The starting design is a 92-residue helical minibinder, set against a GIY-YIG catalytic domain-containing protein from the FCB group.

Target: MIKSVKDIRDHKFSGIEKRHGIYKWWFCDDCIHKLLTPLYPDVDYTTLKGMTGQHMIINNKGYTLLYVGIAAGRNGIRGRFKWHIAQNHSKSTISKGYLSTLRRTLMGLLMNRSTDTFYTFGEKRLNDFMDENCYLEWDYYNNVNKQGLEVIESMIINSGYYPLNIQGNNQTSNQLKDKLKVLRKI

Starting binder: SISEGIKIKGNLNEDEQDMFLDFIDDKEAMKNVSKAVDLFIDKNGKLDEDALFDFLDDKSDKDPDYLPIEFDFDNLMDEMMEAYRIFKKENQ

Here is the predicted structure of the unmutated complex.
């Protein structure tokens, strides 16, 4: 199953179930250079795009798979999607760091660190970026527990290159992992 | 602190573990957890989990600051319930 983040948000998660599963984040090729330049400042765009393992055409536009995750909680895929795309917290909540790891990473990559904080950039700008540039793909795995989903995720992560995945990713260098940690700090 | 009495039994990345431990030490956040859980515990101490999760799902749509992380945060329901019990004991 696949939908744009905009469609998921506009339809209030209609048809997305509280089931265990695996999900994939597809980013529009038009945004990838700007998005990933902070992680790879010395790598040209063609080389950077060629590093990523999976590509898709959606409505005549290129998309690249940059992030894979699992949903093993009680609210499943639906809850995980709410966590990643539907947040619009107060400044007080943001200052306490209550943002998903993916949201922290994307805000860190998108903001101008010389002029922005997580506050002044804000969750609305992140949500607008996701609406314009992202598709979510997901598969349900009924009766598969967290450990089983982690095995499946690990197989996917280690069969390609997913620059936004840190944990369990043997292909991400320590230098890249350190850069991502800095980008996530609020 | 509540987090000192809690061991996380799952695999979380470092940032997610830190966020969960910070959340359960956040007295204002735990007041909301405590109120929500209290609404669905019967006189015998049995929690109606389905009702709690339906309430929290509806509440998150209307007020994202009410519970800014998932109640079972990446399958940590046992850890969250232990945090709730510690909070209730210390804030009776």
């Amino acid at each position: 199953m696949i939908k744009s983040v905009k469609d998921i948000r506009d339809h209030k998660f209609s048809g997305i179930e509280k089931r265990h599963g695996i999900y994939k984040w597809w980013f529009c090729d038009d945004c990838i250079h700007k998005l990933l330049t902070p992680l790879y400042p010395d790598v040209d765009y063609t080389t950077l795009k060629g590093m990523t393992g999976q590509h898709m055409i959606i409505n005549n536009k290129g998309y690249t798979l940059l992030y894979v995750g699992i949903a093993a909680g009680r609210n499943g895929i639906r809850g995980r999607f709410k966590w990643h795309i539907a947040q619009n917290h107060s400044k007080s909540t943001i200052s306490k760091g209550y943002l998903s790891t993916l949201r922290r990473t994307l805000m860190g990559l998108l903001m101008n660190r010389s002029t922005d904080t997580f506050y002044t950039f804000g969750e609305k700008r992140l949500n607008d970026f996701m609406d314009e540039n992202c598709y979510l793909e997901w598969d349900y795995y009924n009766n598969v527990n967290k450990q089983g989903l982690e095995v499946i995720e690990s197989m996917i992560i280690n069969s390609g290159y997913y620059p936004l995945n840190i944990q369990g990713n043997n292909q991400t260098s320590n230098q890249l992992k350190d850069k991502l940690k800095v980008l996530r700090k609020i | 602190s509540i987090s000192e009495g809690i061991k996380i039994k799952g695999n979380l990345n470092e940032d997610e573990q830190d966020m969960f431990l910070d959340f359960i030490d956040d007295k204002e956040a735990m007041k909301n957890v405590s109120k929500a859980v209290d609404l669905f515990i019967d006189k015998n101490g049995k929690l109606d989990e389905d009702a709690l999760f339906d309430f929290l799902d509806d509440k998150s749509d209307k007020d994202p600051d009410y519970l800014p992380i998932e109640f079972d945060f990446d399958n940590l329901m046992d850890e969250m319930m232990e945090a709730y019990r510690i909070f209730k004991k210390e804030n009776q």

Binder helices 1, 3 and 4 make most of the interface. The binder's M19, F23, P68 and I69 cover a patch around target W83 and Y98, while its acidic side chains pair with target K18, R74, K82, K96 and other basic residues. Every structure and binding outcome here is computed, not measured. Below, residues belong to the binder unless marked as the target's.

## Variant 1: F23M, E49K

For the F23M, E49K variant, predicted affinity relative to the incumbent falls. No reliable pose emerges. F23 rests on target Y98, and E49 forms a salt bridge with target R74. Methionine gives up the aromatic ring and lysine brings like charges together, so either could be responsible.

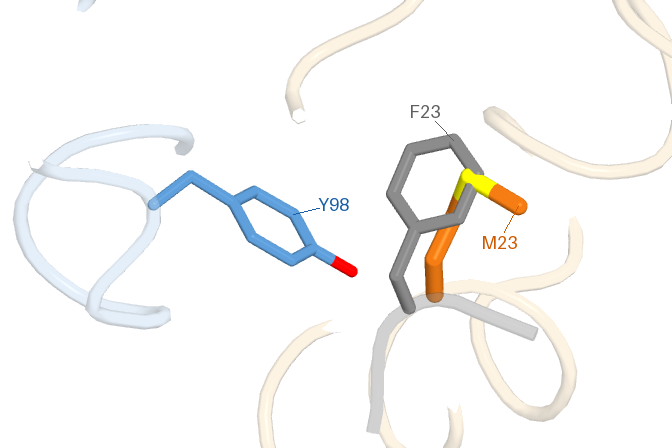
F23M beside target Y98, with the old side chain gray, the new one orange and target residues blue. In every panel, a dashed line is a polar contact in that particular model; a bond that most other predictions lack is treated as absent in the text.

## Variant 2: E28I, N75D

If E28I and N75D go ahead, the incumbent is predicted to be roughly matched, so it stays. Position 28 only grazes target K96 either way. D75 turns a packing contact with target K146 into a salt bridge, but M19 and I69 lose contact with target L99 and W83 respectively, perhaps offsetting it.

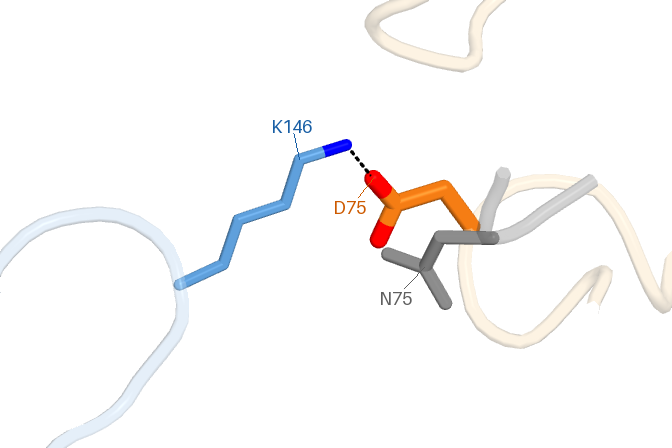
N75D near target K146, with the old binder laid onto the new pose.

## Variant 3: D26E, D61Q

Bearing D26E and D61Q, the binder is predicted to bind far less strongly. Its placement becomes uncertain. D26 bridges to target K96 and hydrogen-bonds to target Y98, and glutamate may overreach that arrangement. Neutral glutamine also cannot replace D61's salt bridge with target K82.

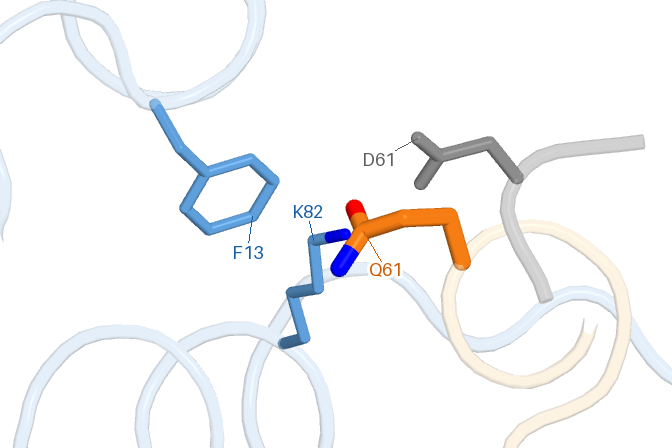
D61Q near target F13 and K82, with the variant laid onto the earlier pose.

## Variant 4: P68R, I69T

With P68R and I69T, predicted affinity falls sharply. There is no dependable pose to inspect. In the incumbent, P68 lies against target T93 and Y98, and I69 against target W83 and Y98. Arginine adds positive charge near a basic surface, while threonine offers less nonpolar area; both could hurt.

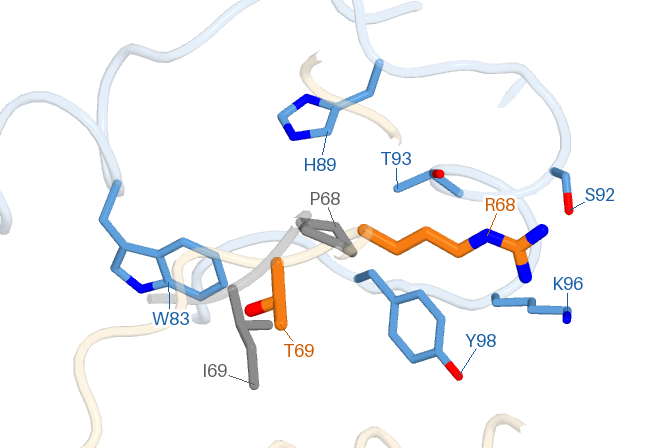
P68R and I69T among target W83, H89, T93, K96 and Y98.

## Variant 5: D50N, I69S

If D50N and I69S go ahead, the incumbent is expected to remain the better binder. The complex is not confidently modelled. Asparagine removes the charge D50 offers target R74, and small, polar serine probably covers target W83 and Y98 poorly.

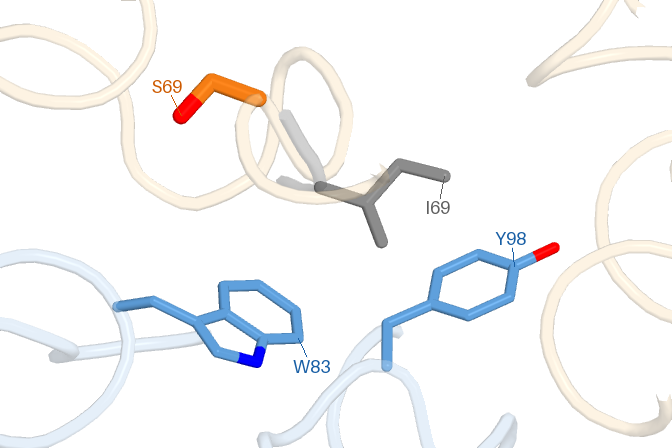
I69S beside target W83 and Y98.

## Variant 6: E14D, F53M

Carrying E14D and F53M, the binder has about the same predicted strength, and the incumbent stays. The shorter D14 loses the salt bridge to target K181 and only brushes target Q167. M53 still lies against target R74, whose salt bridge with E49 gives way to one with D54. The exchanges seem to balance.

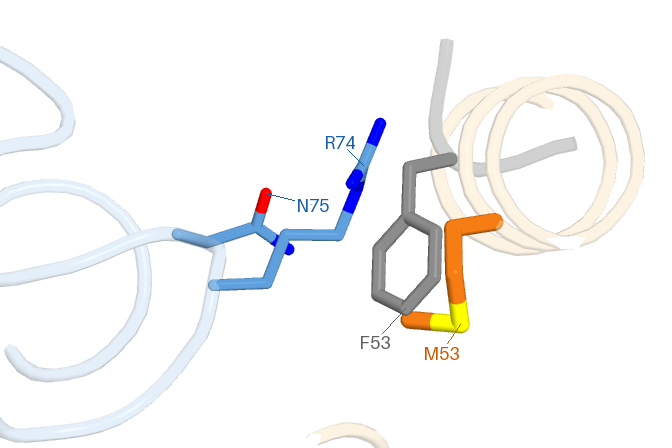
F53M beside target R74 and N75.

## Variant 7: E16K, M19K

For E16K with M19K, predicted affinity drops steeply. No convincing pose is found. E16 hardly reaches target T101, but M19 nestles against target W83, Y98 and L99. Burying a lysine charge there is likely costly, and both edits make the binder more positive against a basic partner.

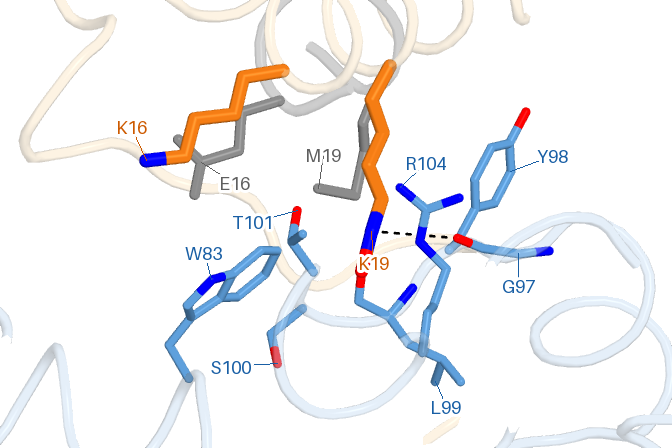
M19K and E16K near target W83, Y98, L99, T101 and R104.

## Variant 8: N13D, E14D

If N13D and E14D go ahead, the incumbent is predicted to be outperformed by a wide margin, so both edits carry forward. Position 13 trades its contacts with target Q167, including a backbone hydrogen bond, for a salt bridge to target R184. D14 keeps the bridge to target K181, and S60 gains a hydrogen bond to target K82. Since E14D also appeared in a level variant, the added charge at 13 is the likelier cause, though it is not tested alone.

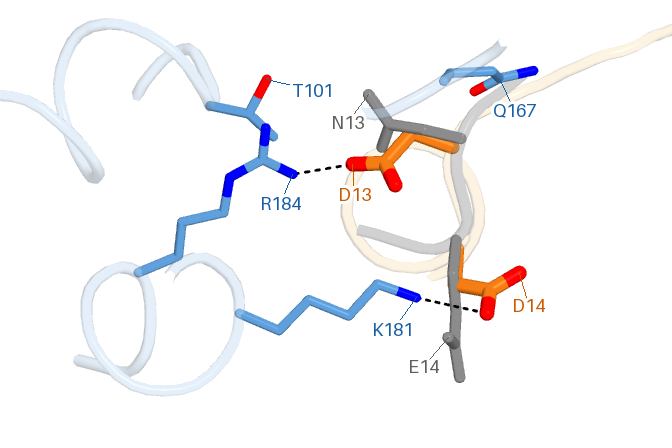
N13D and E14D near target T101, Q167, K181 and R184.

## Variant 9: S3D, I8F

Bearing S3D and I8F, the binder is predicted to bind much less strongly. Neither position holds a steady target contact before or after, so local contacts do not explain this. Elsewhere, D54, D57 and S60 lose links to target K18, R78 and K82 respectively, hinting at an indirect effect on helix 3.

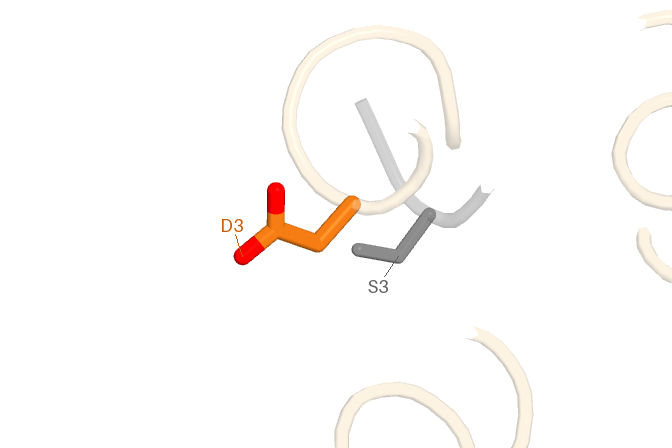
S3D, with no target residue close enough to draw.

## Variant 10: F23I, D26E

For the F23I, D26E variant, predicted affinity falls a long way. The binder has no trustworthy placement. Both original residues touch target Y98: branched isoleucine may fit its ring less well than phenylalanine, and glutamate may misplace the carboxylate shared between target Y98 and K96.

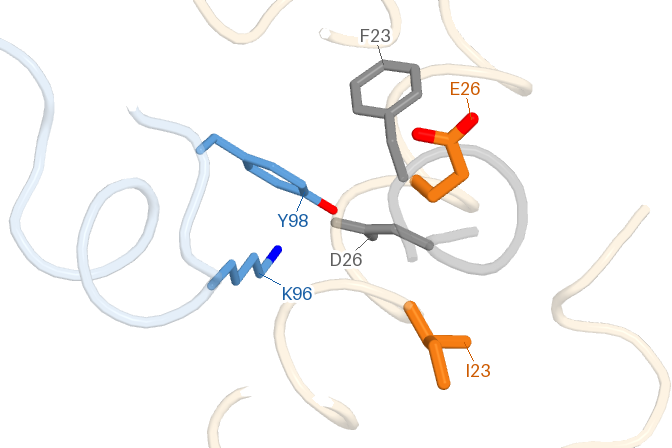
D26E and F23I near target K96 and Y98, with the variant laid onto the earlier pose.

## Variant 11: D26E, D65P

If D26E and D65P go ahead, the incumbent is expected to be the far better binder. The pose is again unresolved. D65 touches target H89 and hydrogen-bonds to target S90 and T93; proline cannot make those side-chain bonds and may distort helix 4. Every variant containing D26E has fared badly, which makes it a suspect, though it always has a companion edit.

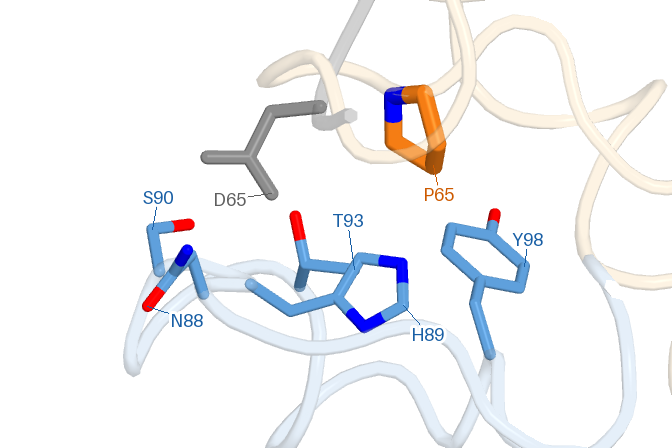
D65P near target H89, S90 and T93, with the variant laid onto the earlier pose.

## Variant 12: L52F, D65M

With L52F and D65M, the binder is predicted to bind more strongly and becomes the incumbent. Position 52 stays off the interface, and M65 gives up D65's contacts, so those hydrogen bonds appear dispensable. The D22 backbone gains a hydrogen bond to target Y98 and E28 bridges to target K96, while I69 leaves target W83. Altered helix packing might be responsible, but the contacts give no clear explanation.

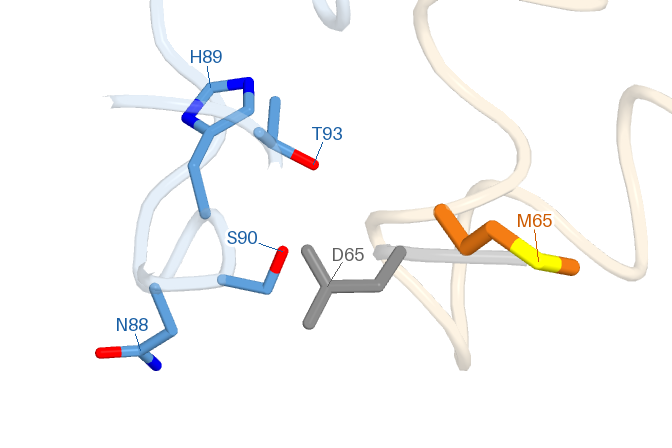
D65M near target N88, H89, S90 and T93.

## Variant 13: D25N, P68E

For D25N with P68E, predicted affinity rises, and both edits are kept. Position 25 has no lasting target contact either way. E68 lies against target W83 and Y98 as proline did, presumably using its methylene groups. Farther off, D15 gains salt bridges to target R104 and K185, while E28 loses its bridge to target K96. The benefit may come from slightly reseating the binder.

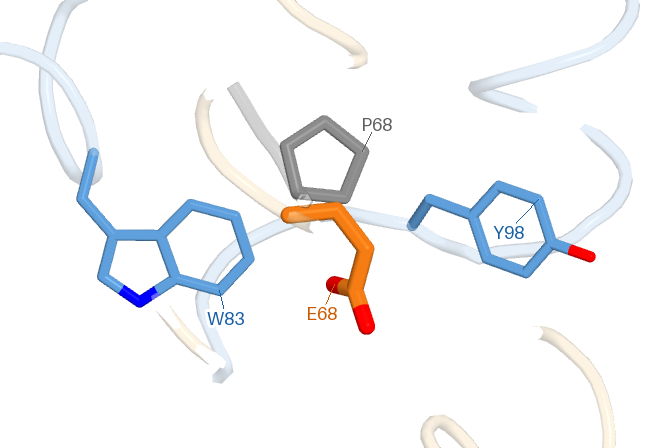
P68E beside target W83 and Y98.

## Variant 14: F53M, E68P

If F53M and E68P go ahead, the incumbent is predicted to remain the better binder. F53 lies along target R74 and hydrogen-bonds through its backbone to target N75, whereas M53 only skims both. The restored P68 still touches target W83 and Y98, but D15's bridges to target R104 and K185 disappear. F53M was tolerated in variant 6, so either its setting now matters or the reversion carries the cost.

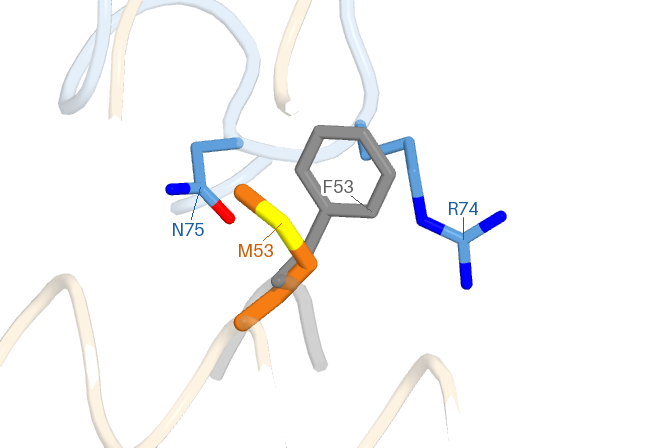
F53M near target R74 and N75.

## Variant 15: P64G, E68P

Bearing P64G and E68P, the binder is predicted to bind far less strongly. The pose shifts. Glycine loses the contacts P64 makes with target N88 and H89, and its flexibility may loosen helix 4. P68 touches target W83 but not Y98, L67 leaves target K82, and D15 again loses target R104 and K185. Both reversions share that last loss, suggesting E68 helps sustain those bridges.

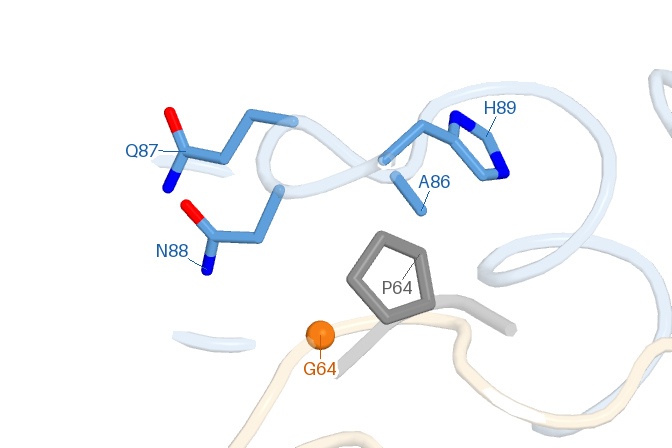
P64G near target A86, Q87, N88 and H89.

## What this target wants

The best design is variant 13, which carries N13D, E14D, D25N, L52F, D65M and P68E. It is predicted to bind far better than the start, with a confidently modelled interface.

Final binder: SISEGIKIKGNLDDDEQDMFLDFINDKEAMKNVSKAVDLFIDKNGKLDEDAFFDFLDDKSDKDPMYLEIEFDFDNLMDEMMEAYRIFKKENQ

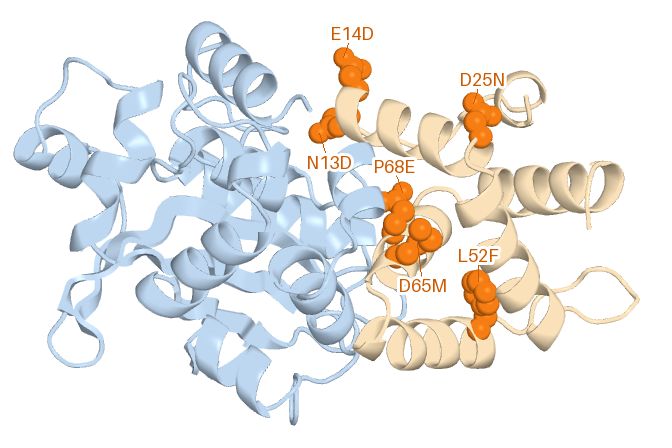
The final complex, with the target pale blue, the binder pale orange and side chains that differ from the start as orange spheres.

The predictions favor nonpolar cover over target W83 and Y98, supplied by M19, F23, L67 and F71, with E68 alongside. They also favor keeping P64 against target N88 and H89, and F53 against target R74.

Around that patch, they favor acids facing the target's basic residues. D13 and D15 meet target R184, and D15 also reaches target R104 and K185. The short D26 sits between target K96 and Y98. On helix 3, E49 and D50 face target R74, while D54, D57 and D61 serve target K18, R78 and K82. An extra salt bridge is no guarantee, as variant 2 shows, and position 65 need not be polar.

Because edits always come in pairs, the cautions are inferences. The predictions argue against adding positive charge at the interface, lengthening D26, neutralizing D50 or D61, replacing F23, making I69 small and polar, or returning proline to position 68. Even positions away from the target, such as 3 and 8, should not be assumed free to change.